# Fitting a minibinder to a bacterial 8-oxo-dGTP diphosphatase

The surface covered by this 67-residue minibinder was a patchwork of helix, strands and loops on a bacterial 8-oxo-dGTP diphosphatase. A tryptophan, a proline and an isoleucine formed a hydrophobic patch, with acidic side chains and accessible backbone groups nearby.

Target sequence: MKPTLNVVAGIIWRNEHYLAVERPEGANMAGWWEFPGGKIEESETAEQALVRELQEELGITPQKFSFWQEVSHIYDDFTVQLHFYHVREFSGEVQALEQQKMEWIDPNHTVSLPFLPADIPIVEALHL

Starting binder: QLSKADRYLLRVFKEFIERAEKPGDEKIREEYYSEIKYYLEERFGIDFEDFKNKSVKEQLDALSAVQ

Co-folded model of the target and the binder:
């Protein structure tokens, strides 16, 4: 039976645009685009993990956020369960603390960034 | 006919293949293949072992032929 990795991801809104980040050089899948987030540690809730990850990666603290949906991505030897949250308000200035590229995306425009496959259904849902 | 999400996935898979073409990056290529395997098999009906054994050009052609 395959282990499951639980991951939290934030759909971070500013001025009707959401934030996408490029995985930094040296990381697994470097150069591919995703929503900011990371692994939920055994001692945390998904919400605690969201706050921690966004502080670490972007220097922001989410203040209004809510669960939206989950998706699964299946690999040969494990499954990733992604927990997506809308982040409607945050404090701090967004910074590339991992030196990652970032793009603010208008969901009313066609997007062509090479998102990781697991994120593509979320991207398509946001652009409906 | 293919959905918008399917067309997006196929475009991204071509990008995976193109980026994996770089010499000396076998570990990166295996990483990319693991990312797309279940989509190729379960969503697009492409046999993964057959696909993996194709040349890069043949892989790109196979992805372009999904309709």
């Amino acid at each position: 039976m395959k282990p499951t990795l639980n991951v939290v991801a934030g759909i971070i809104w500013r001025n009707e645009h959401y934030l996408a980040v490029e995985r930094p050089e040296g990381a697994n899948m470097a150069g591919w685009w995703e929503f900011p987030g990371g692994k939920i540690e055994e001692s945390e809730t998904a919400e605690q993990a969201l706050v921690r990850e966004l502080q670490e990666e972007l220097g922001i603290t989410p203040q209004k956020f809510s669960f939206w949906q989950e998706v699964s991505h299946i690999y040969d030897d494990f499954t990733v369960q992604l927990h997506f949250y809308h982040v409607r308000e945050f404090s701090g200035e967004v910074q590339a603390l991992e030196q990652q590229k970032m793009e603010w995306i208008d969901p009313n425009h066609t997007v062509s960034l090479p998102f990781l496959p697991a994120d593509i259904p979320i991207v398509e849902a946001l652009h409906l | 006919q293919l959905s918008k999400a399917d067309r997006y996935l196929l475009r991204v898979f071509k990008e995976f293949i193109e980026r994996a073409e770089k010499p000396g990056d076998e570990k990166i290529r295996e990483e990319y293949y693991s990312e797309i395997k279940y989509y190729l098999e379960e969503r697009f009906g492409i046999d993964f072992e057959d696909f993996k054994n194709k040349s890069v050009k043949e892989q790109l052609d196979a992805l372009s032929a999904v309709q």

The binder's first helix lay across that patch, made of target W32, P117 and I120. Its second helix reached the target loop at N28 and M29 and the stretch from H73 to D76.

All structures and outcomes here came from computation, not measurement. Each round compared a single substitution with the incumbent, the best design up to that point.

## Round 1: Y38Q

The predicted binding outlook for Y38Q was strongly negative. In the binder's second helix, Y38 had rested against target I74. With glutamine there, the binder could not be placed reliably on the target. An aromatic ring offers isoleucine a broad face that a flexible amide may be unable to replace. The starting design remained the incumbent.

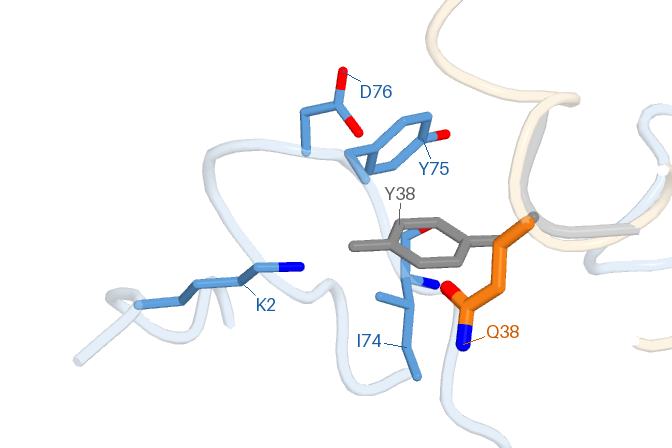
Y38Q laid onto the earlier design's pose, with the old side chain in gray, the new one in orange, and target K2, I74, Y75 and D76 in blue. Throughout, dashed lines are the polar contacts of just the one model drawn; only those that persist from model to model count as bonds in the text.

## Round 2: V12G

The V12G variant was predicted to bind far worse and was dropped. V12, in the first helix, had nestled against target W32 and I120, but the variant yielded no dependable complex. Glycine removes the side chain and tends to loosen helices, and either effect could have contributed.

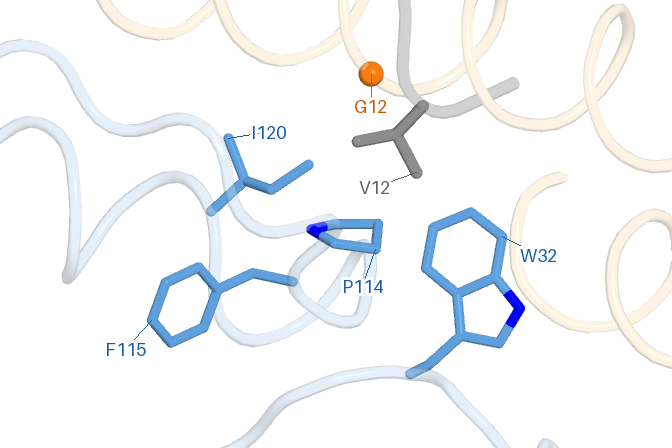
V12G beside target W32, P114, F115 and I120.

## Round 3: R19Y

Introducing R19Y sharply lowered the binder's predicted affinity. This first-helix arginine had lain against target W32 while hydrogen bonding to the backbone of G31. The variant's position on the target was uncertain, but a rigid tyrosine plausibly lacked the reach and geometry to do both jobs. Arginine stayed.

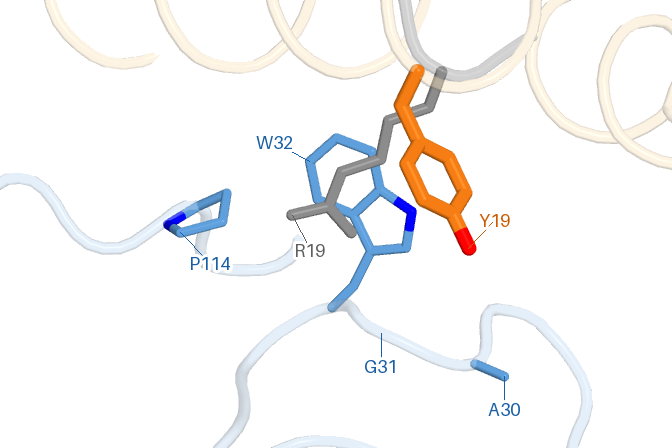
R19Y laid onto the earlier design's pose, near target A30, G31, W32 and P114.

## Round 4: V12L

Swapped into the incumbent, V12L severely impaired modelled binding. Leucine kept the hydrophobic character that valine had offered target W32 and I120, yet no reliable arrangement emerged. Taken with the glycine result, this suggested a space closely matched to valine's size and shape. V12 was kept.

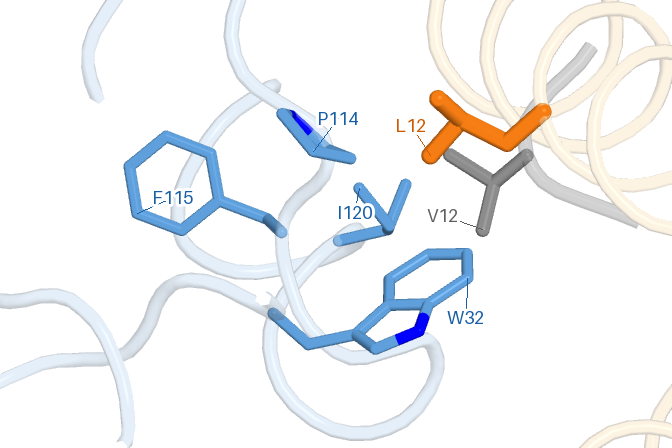
V12L beside target W32, P114, F115 and I120.

## Round 5: E15H

For E15H, the computed binding outlook was neutral. The first-helix glutamate had touched target W32, whereas histidine met P114. Elsewhere, binder F16 traded target M29 and P117 for G31 and P114, binder E35 gained contact with W32, and binder A5 lost E124. These gains and losses apparently balanced, and the incumbent stood.

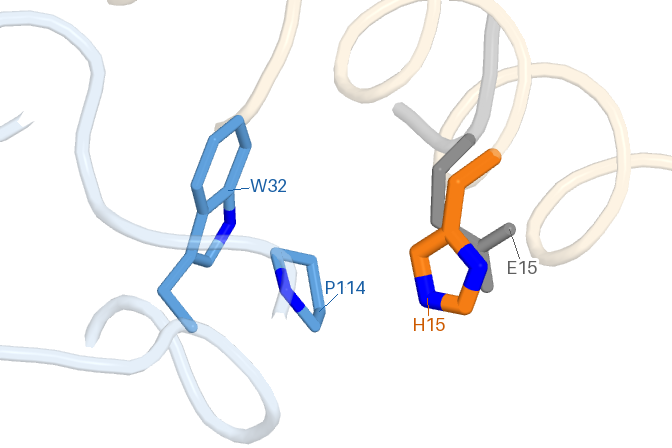
E15H with target W32 and P114.

## Round 6: E31H

The E31H variant was expected to bind much more weakly and was set aside. From the second helix, E31 had fitted against target N28 and M29 and hydrogen bonded to the M29 backbone. Histidine left the binder without a trustworthy placement, perhaps because its ring could not reproduce glutamate's fit to that loop.

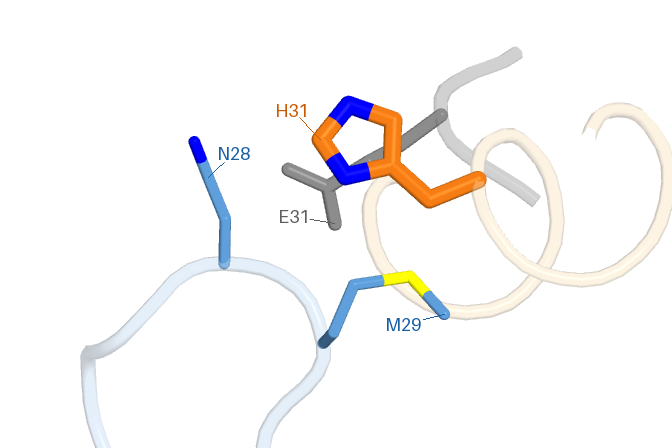
E31H next to target N28 and M29.

## Round 7: Y38L

Putting Y38L into the binder cut its computed affinity steeply. Leucine might seem a natural partner for target I74, which the tyrosine had contacted, but the complex could not be modelled with confidence. Since both polar and aliphatic replacements fared badly, tyrosine's size or aromatic shape probably mattered. It was retained.

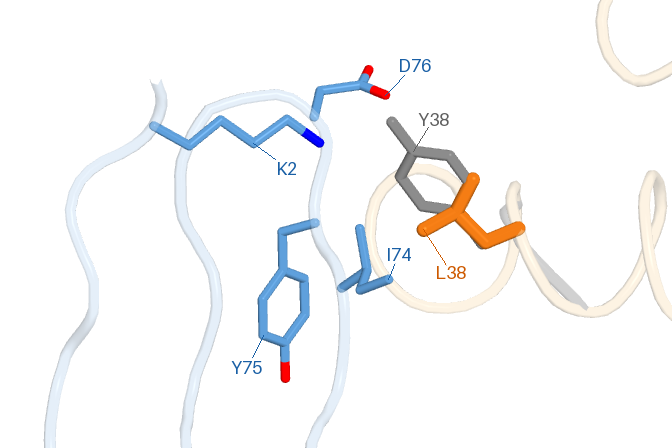
Y38L laid onto the earlier design's pose, near target K2, I74, Y75 and D76.

## Round 8: F13W

In the incumbent, F13W greatly weakened predicted binding. F13, in the first helix, had leaned on target P117, a common pairing of aromatic ring and proline. Tryptophan produced no convincing complex and was not adopted. Its larger ring system may have been too bulky for the site.

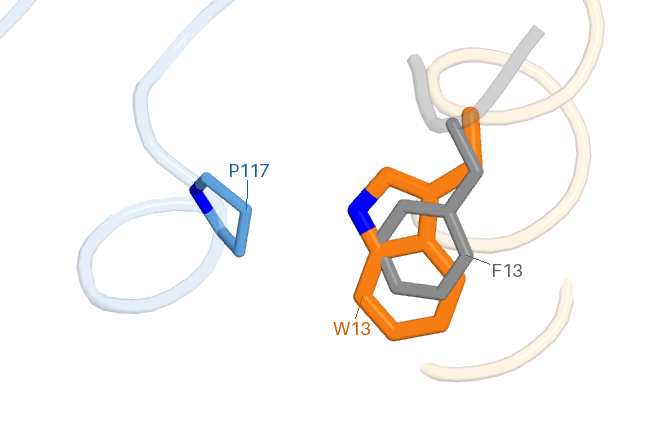
F13W beside target P117.

## Round 9: F16M

The predicted binding outlook for F16M was strongly positive. In the first helix, F16 had touched target M29, W32 and P117, while methionine kept only W32 and P117. That loss alone did not explain the gain, though a flexible hydrophobic chain may have settled in more comfortably than a rigid ring. The F16M design became the incumbent.

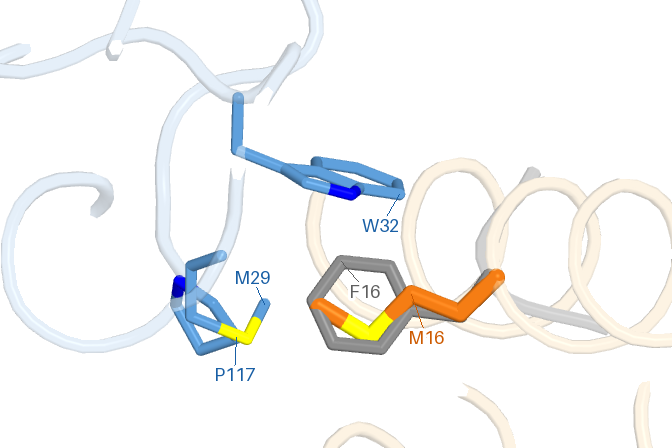
F16M among target M29, W32 and P117.

## Round 10: E31I

The E31I variant bound worse than the new incumbent in the prediction. Isoleucine still touched target M29, but gave up the contact with N28 and the hydrogen bond to the M29 backbone, which a hydrocarbon side chain cannot make. As with histidine, glutamate's particular fit to the loop seemed hard to replace, and E31 stayed.

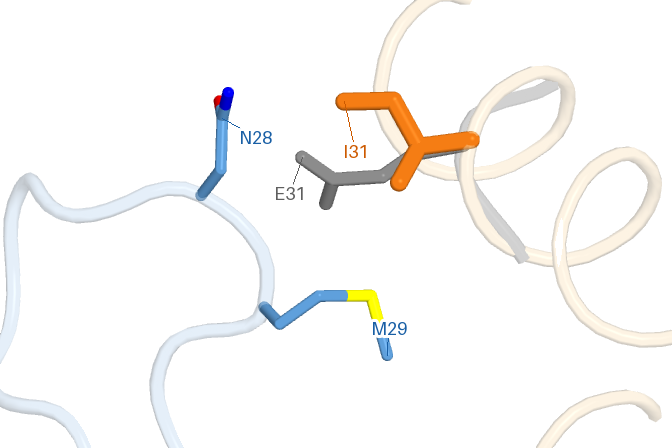
E31I next to target N28 and M29.

## Round 11: Y8W

Introducing Y8W lowered modelled affinity by a wide margin. Y8, in the first helix, had contacted target V111, I120 and E124 and hydrogen bonded to the L113 backbone. Tryptophan kept the packing and extended it to F115 and V123, but the L113 bond disappeared, as did the bond from binder R19 to target G31. The extra packing apparently could not repay those polar losses, and the substitution was discarded.

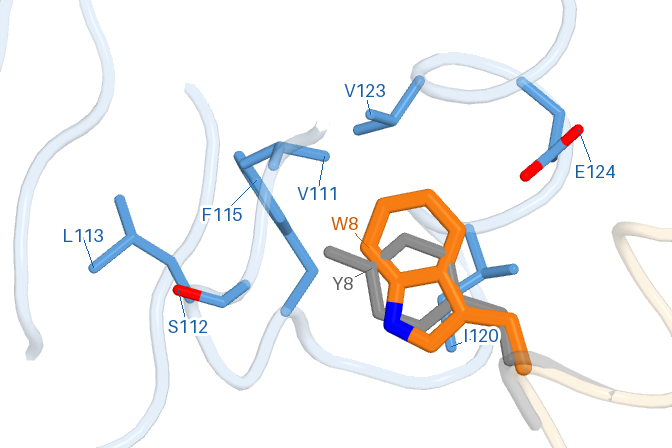
Y8W with target V111, L113, F115, I120, V123 and E124.

## Round 12: Y8I

Placed in the incumbent, Y8I badly impaired computed binding. Isoleucine still met target I120 and E124, but lost V111 and the bond to L113. Binder R19 again lost its bond to target G31. The shared pattern suggested that giving up these hydrogen bonds with nothing polar in exchange was costly. Tyrosine remained.

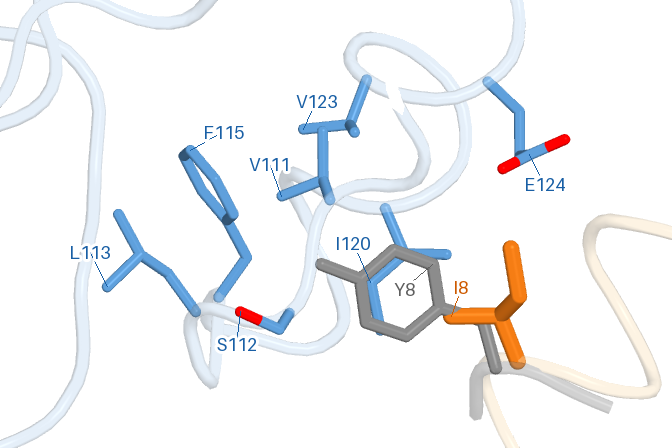
Y8I with target V111, L113, F115, I120, V123 and E124.

## Round 13: A5V

The modelled binding outlook for A5V was positive. Near the start of the first helix, A5 had touched target E124. Valine held that contact and also reached P121 in the same target helix, so its added hydrophobic bulk probably covered surface that alanine had left open. A5V joined F16M in the incumbent.

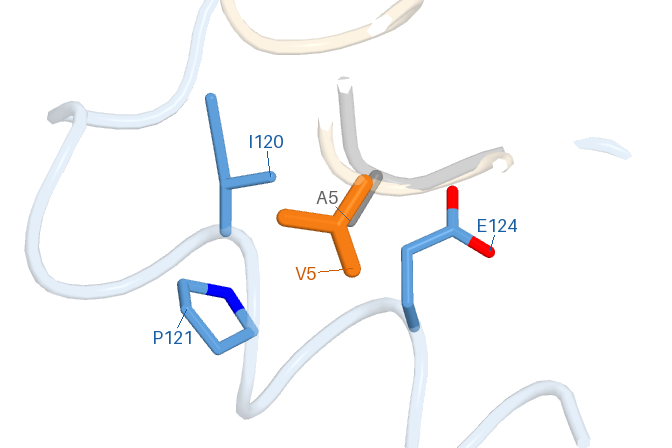
A5V beside target I120, P121 and E124.

## Round 14: K4H

The K4H variant was predicted to bind about as well as the incumbent. Lysine and histidine alike only grazed target E124 from this first-helix position, which presumably lay too near the rim for the exchange to matter. The substitution was not carried forward.

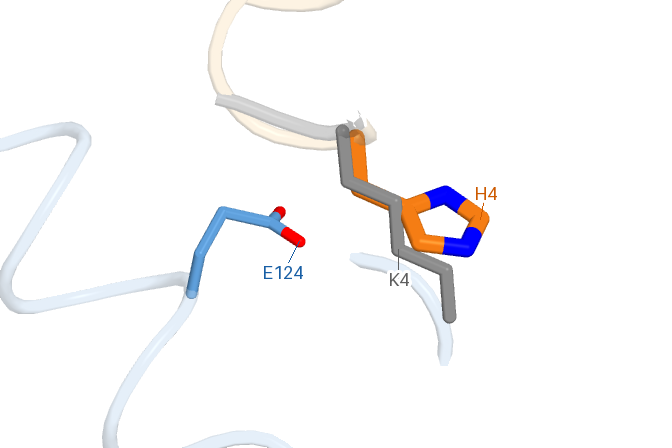
K4H near target E124.

## Round 15: Y8N

Introducing Y8N left the expected affinity about where it was. Asparagine kept contact with target I120, lost V111 and the bond to L113, and formed a hydrogen bond to E124. Meanwhile, binder R11 took over bonding to the target's L113 backbone, and binder K4 settled against E124.

Unlike tryptophan and isoleucine, asparagine also left the bond from binder R19 to target G31 intact. Preserved and replacement hydrogen bonds could explain why so small a residue was tolerated, although this variant also carried A5V, which the other two lacked. With no clear gain, Y8 stayed.

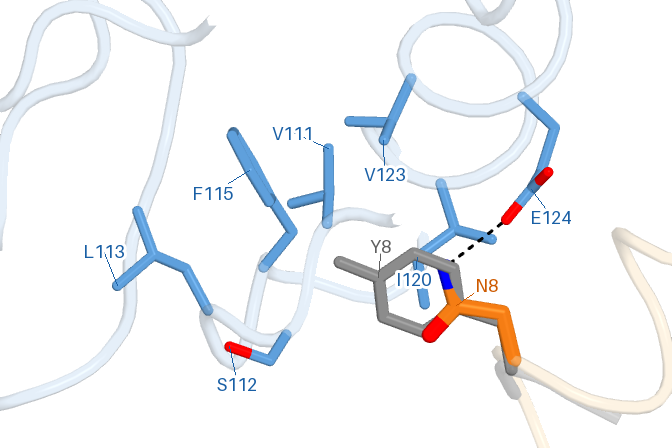
Y8N with target V111, L113, F115, I120, V123 and E124.

## Round 16: L9V

Swapped into the incumbent, L9V weakened predicted binding. L9, in the first helix, had spanned target P117 and I120, but the shorter valine reached only I120. In the second helix, binder E35 lost a hydrogen bond to target H73, and binder Y39 lost both its bond and its packing there. A new hydrogen bond from binder Y38 to target K2 apparently did not compensate. Leucine, whose reach may have helped seat both helices, was kept.

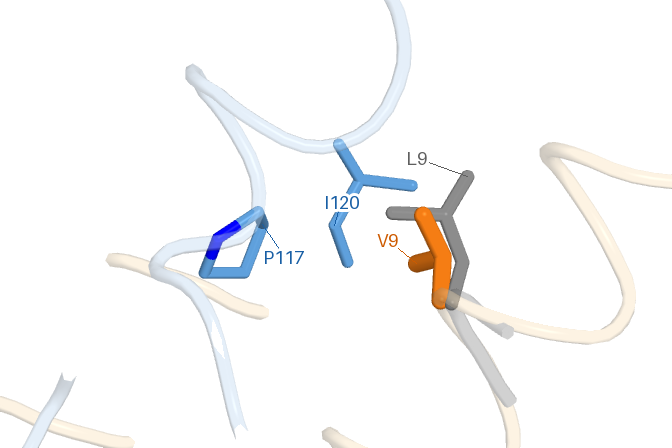
L9V beside target P117 and I120.

## The resulting design

The best design carried F16M and A5V and was predicted to bind far better than the starting binder, in a confidently modelled complex.

Final binder: QLSKVDRYLLRVFKEMIERAEKPGDEKIREEYYSEIKYYLEERFGIDFEDFKNKSVKEQLDALSAVQ

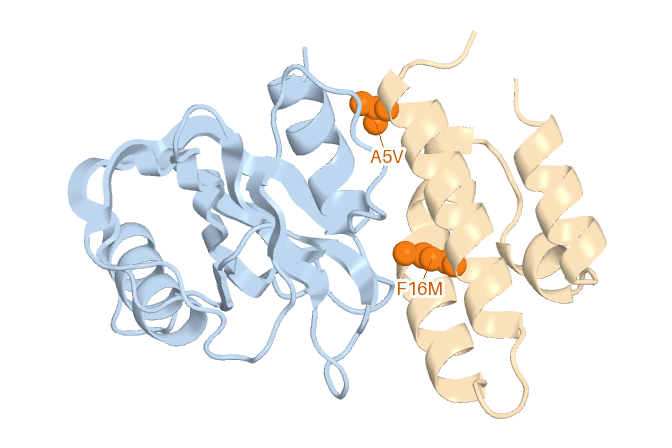
The whole final complex, with the target in pale blue, the binder in pale orange, and the A5V and F16M side chains as orange spheres.

## What this target wants from a binder

The predictions favored closely fitted hydrophobic side chains over target W32, P117, I120 and P121. On the binder's first helix, that meant valine at positions 5 and 12, leucine at 9, phenylalanine at 13 and a flexible methionine at 16. They disfavored shortening L9, enlarging F13, or changing the size of V12 in either direction.

Around that core, they favored hydrogen bonds to the target's backbone: binder R19 to G31, E31 to M29, and Y8 to L113. Tyrosine at 19, histidine or isoleucine at 31, and tryptophan or isoleucine at 8 were choices to avoid. Asparagine at 8 was tolerated in a model where other hydrogen bonds filled in.

On the second helix, position 38 preferred tyrosine to glutamine or leucine against target I74. Binder Y32, E35, K37 and Y39 added hydrogen bonds and a salt bridge, but were never varied. Positions 4 and 15 accepted histidine without benefit. Overall, the predictions favored snug packing that preserved the surrounding hydrogen bonds over simply touching more of the target.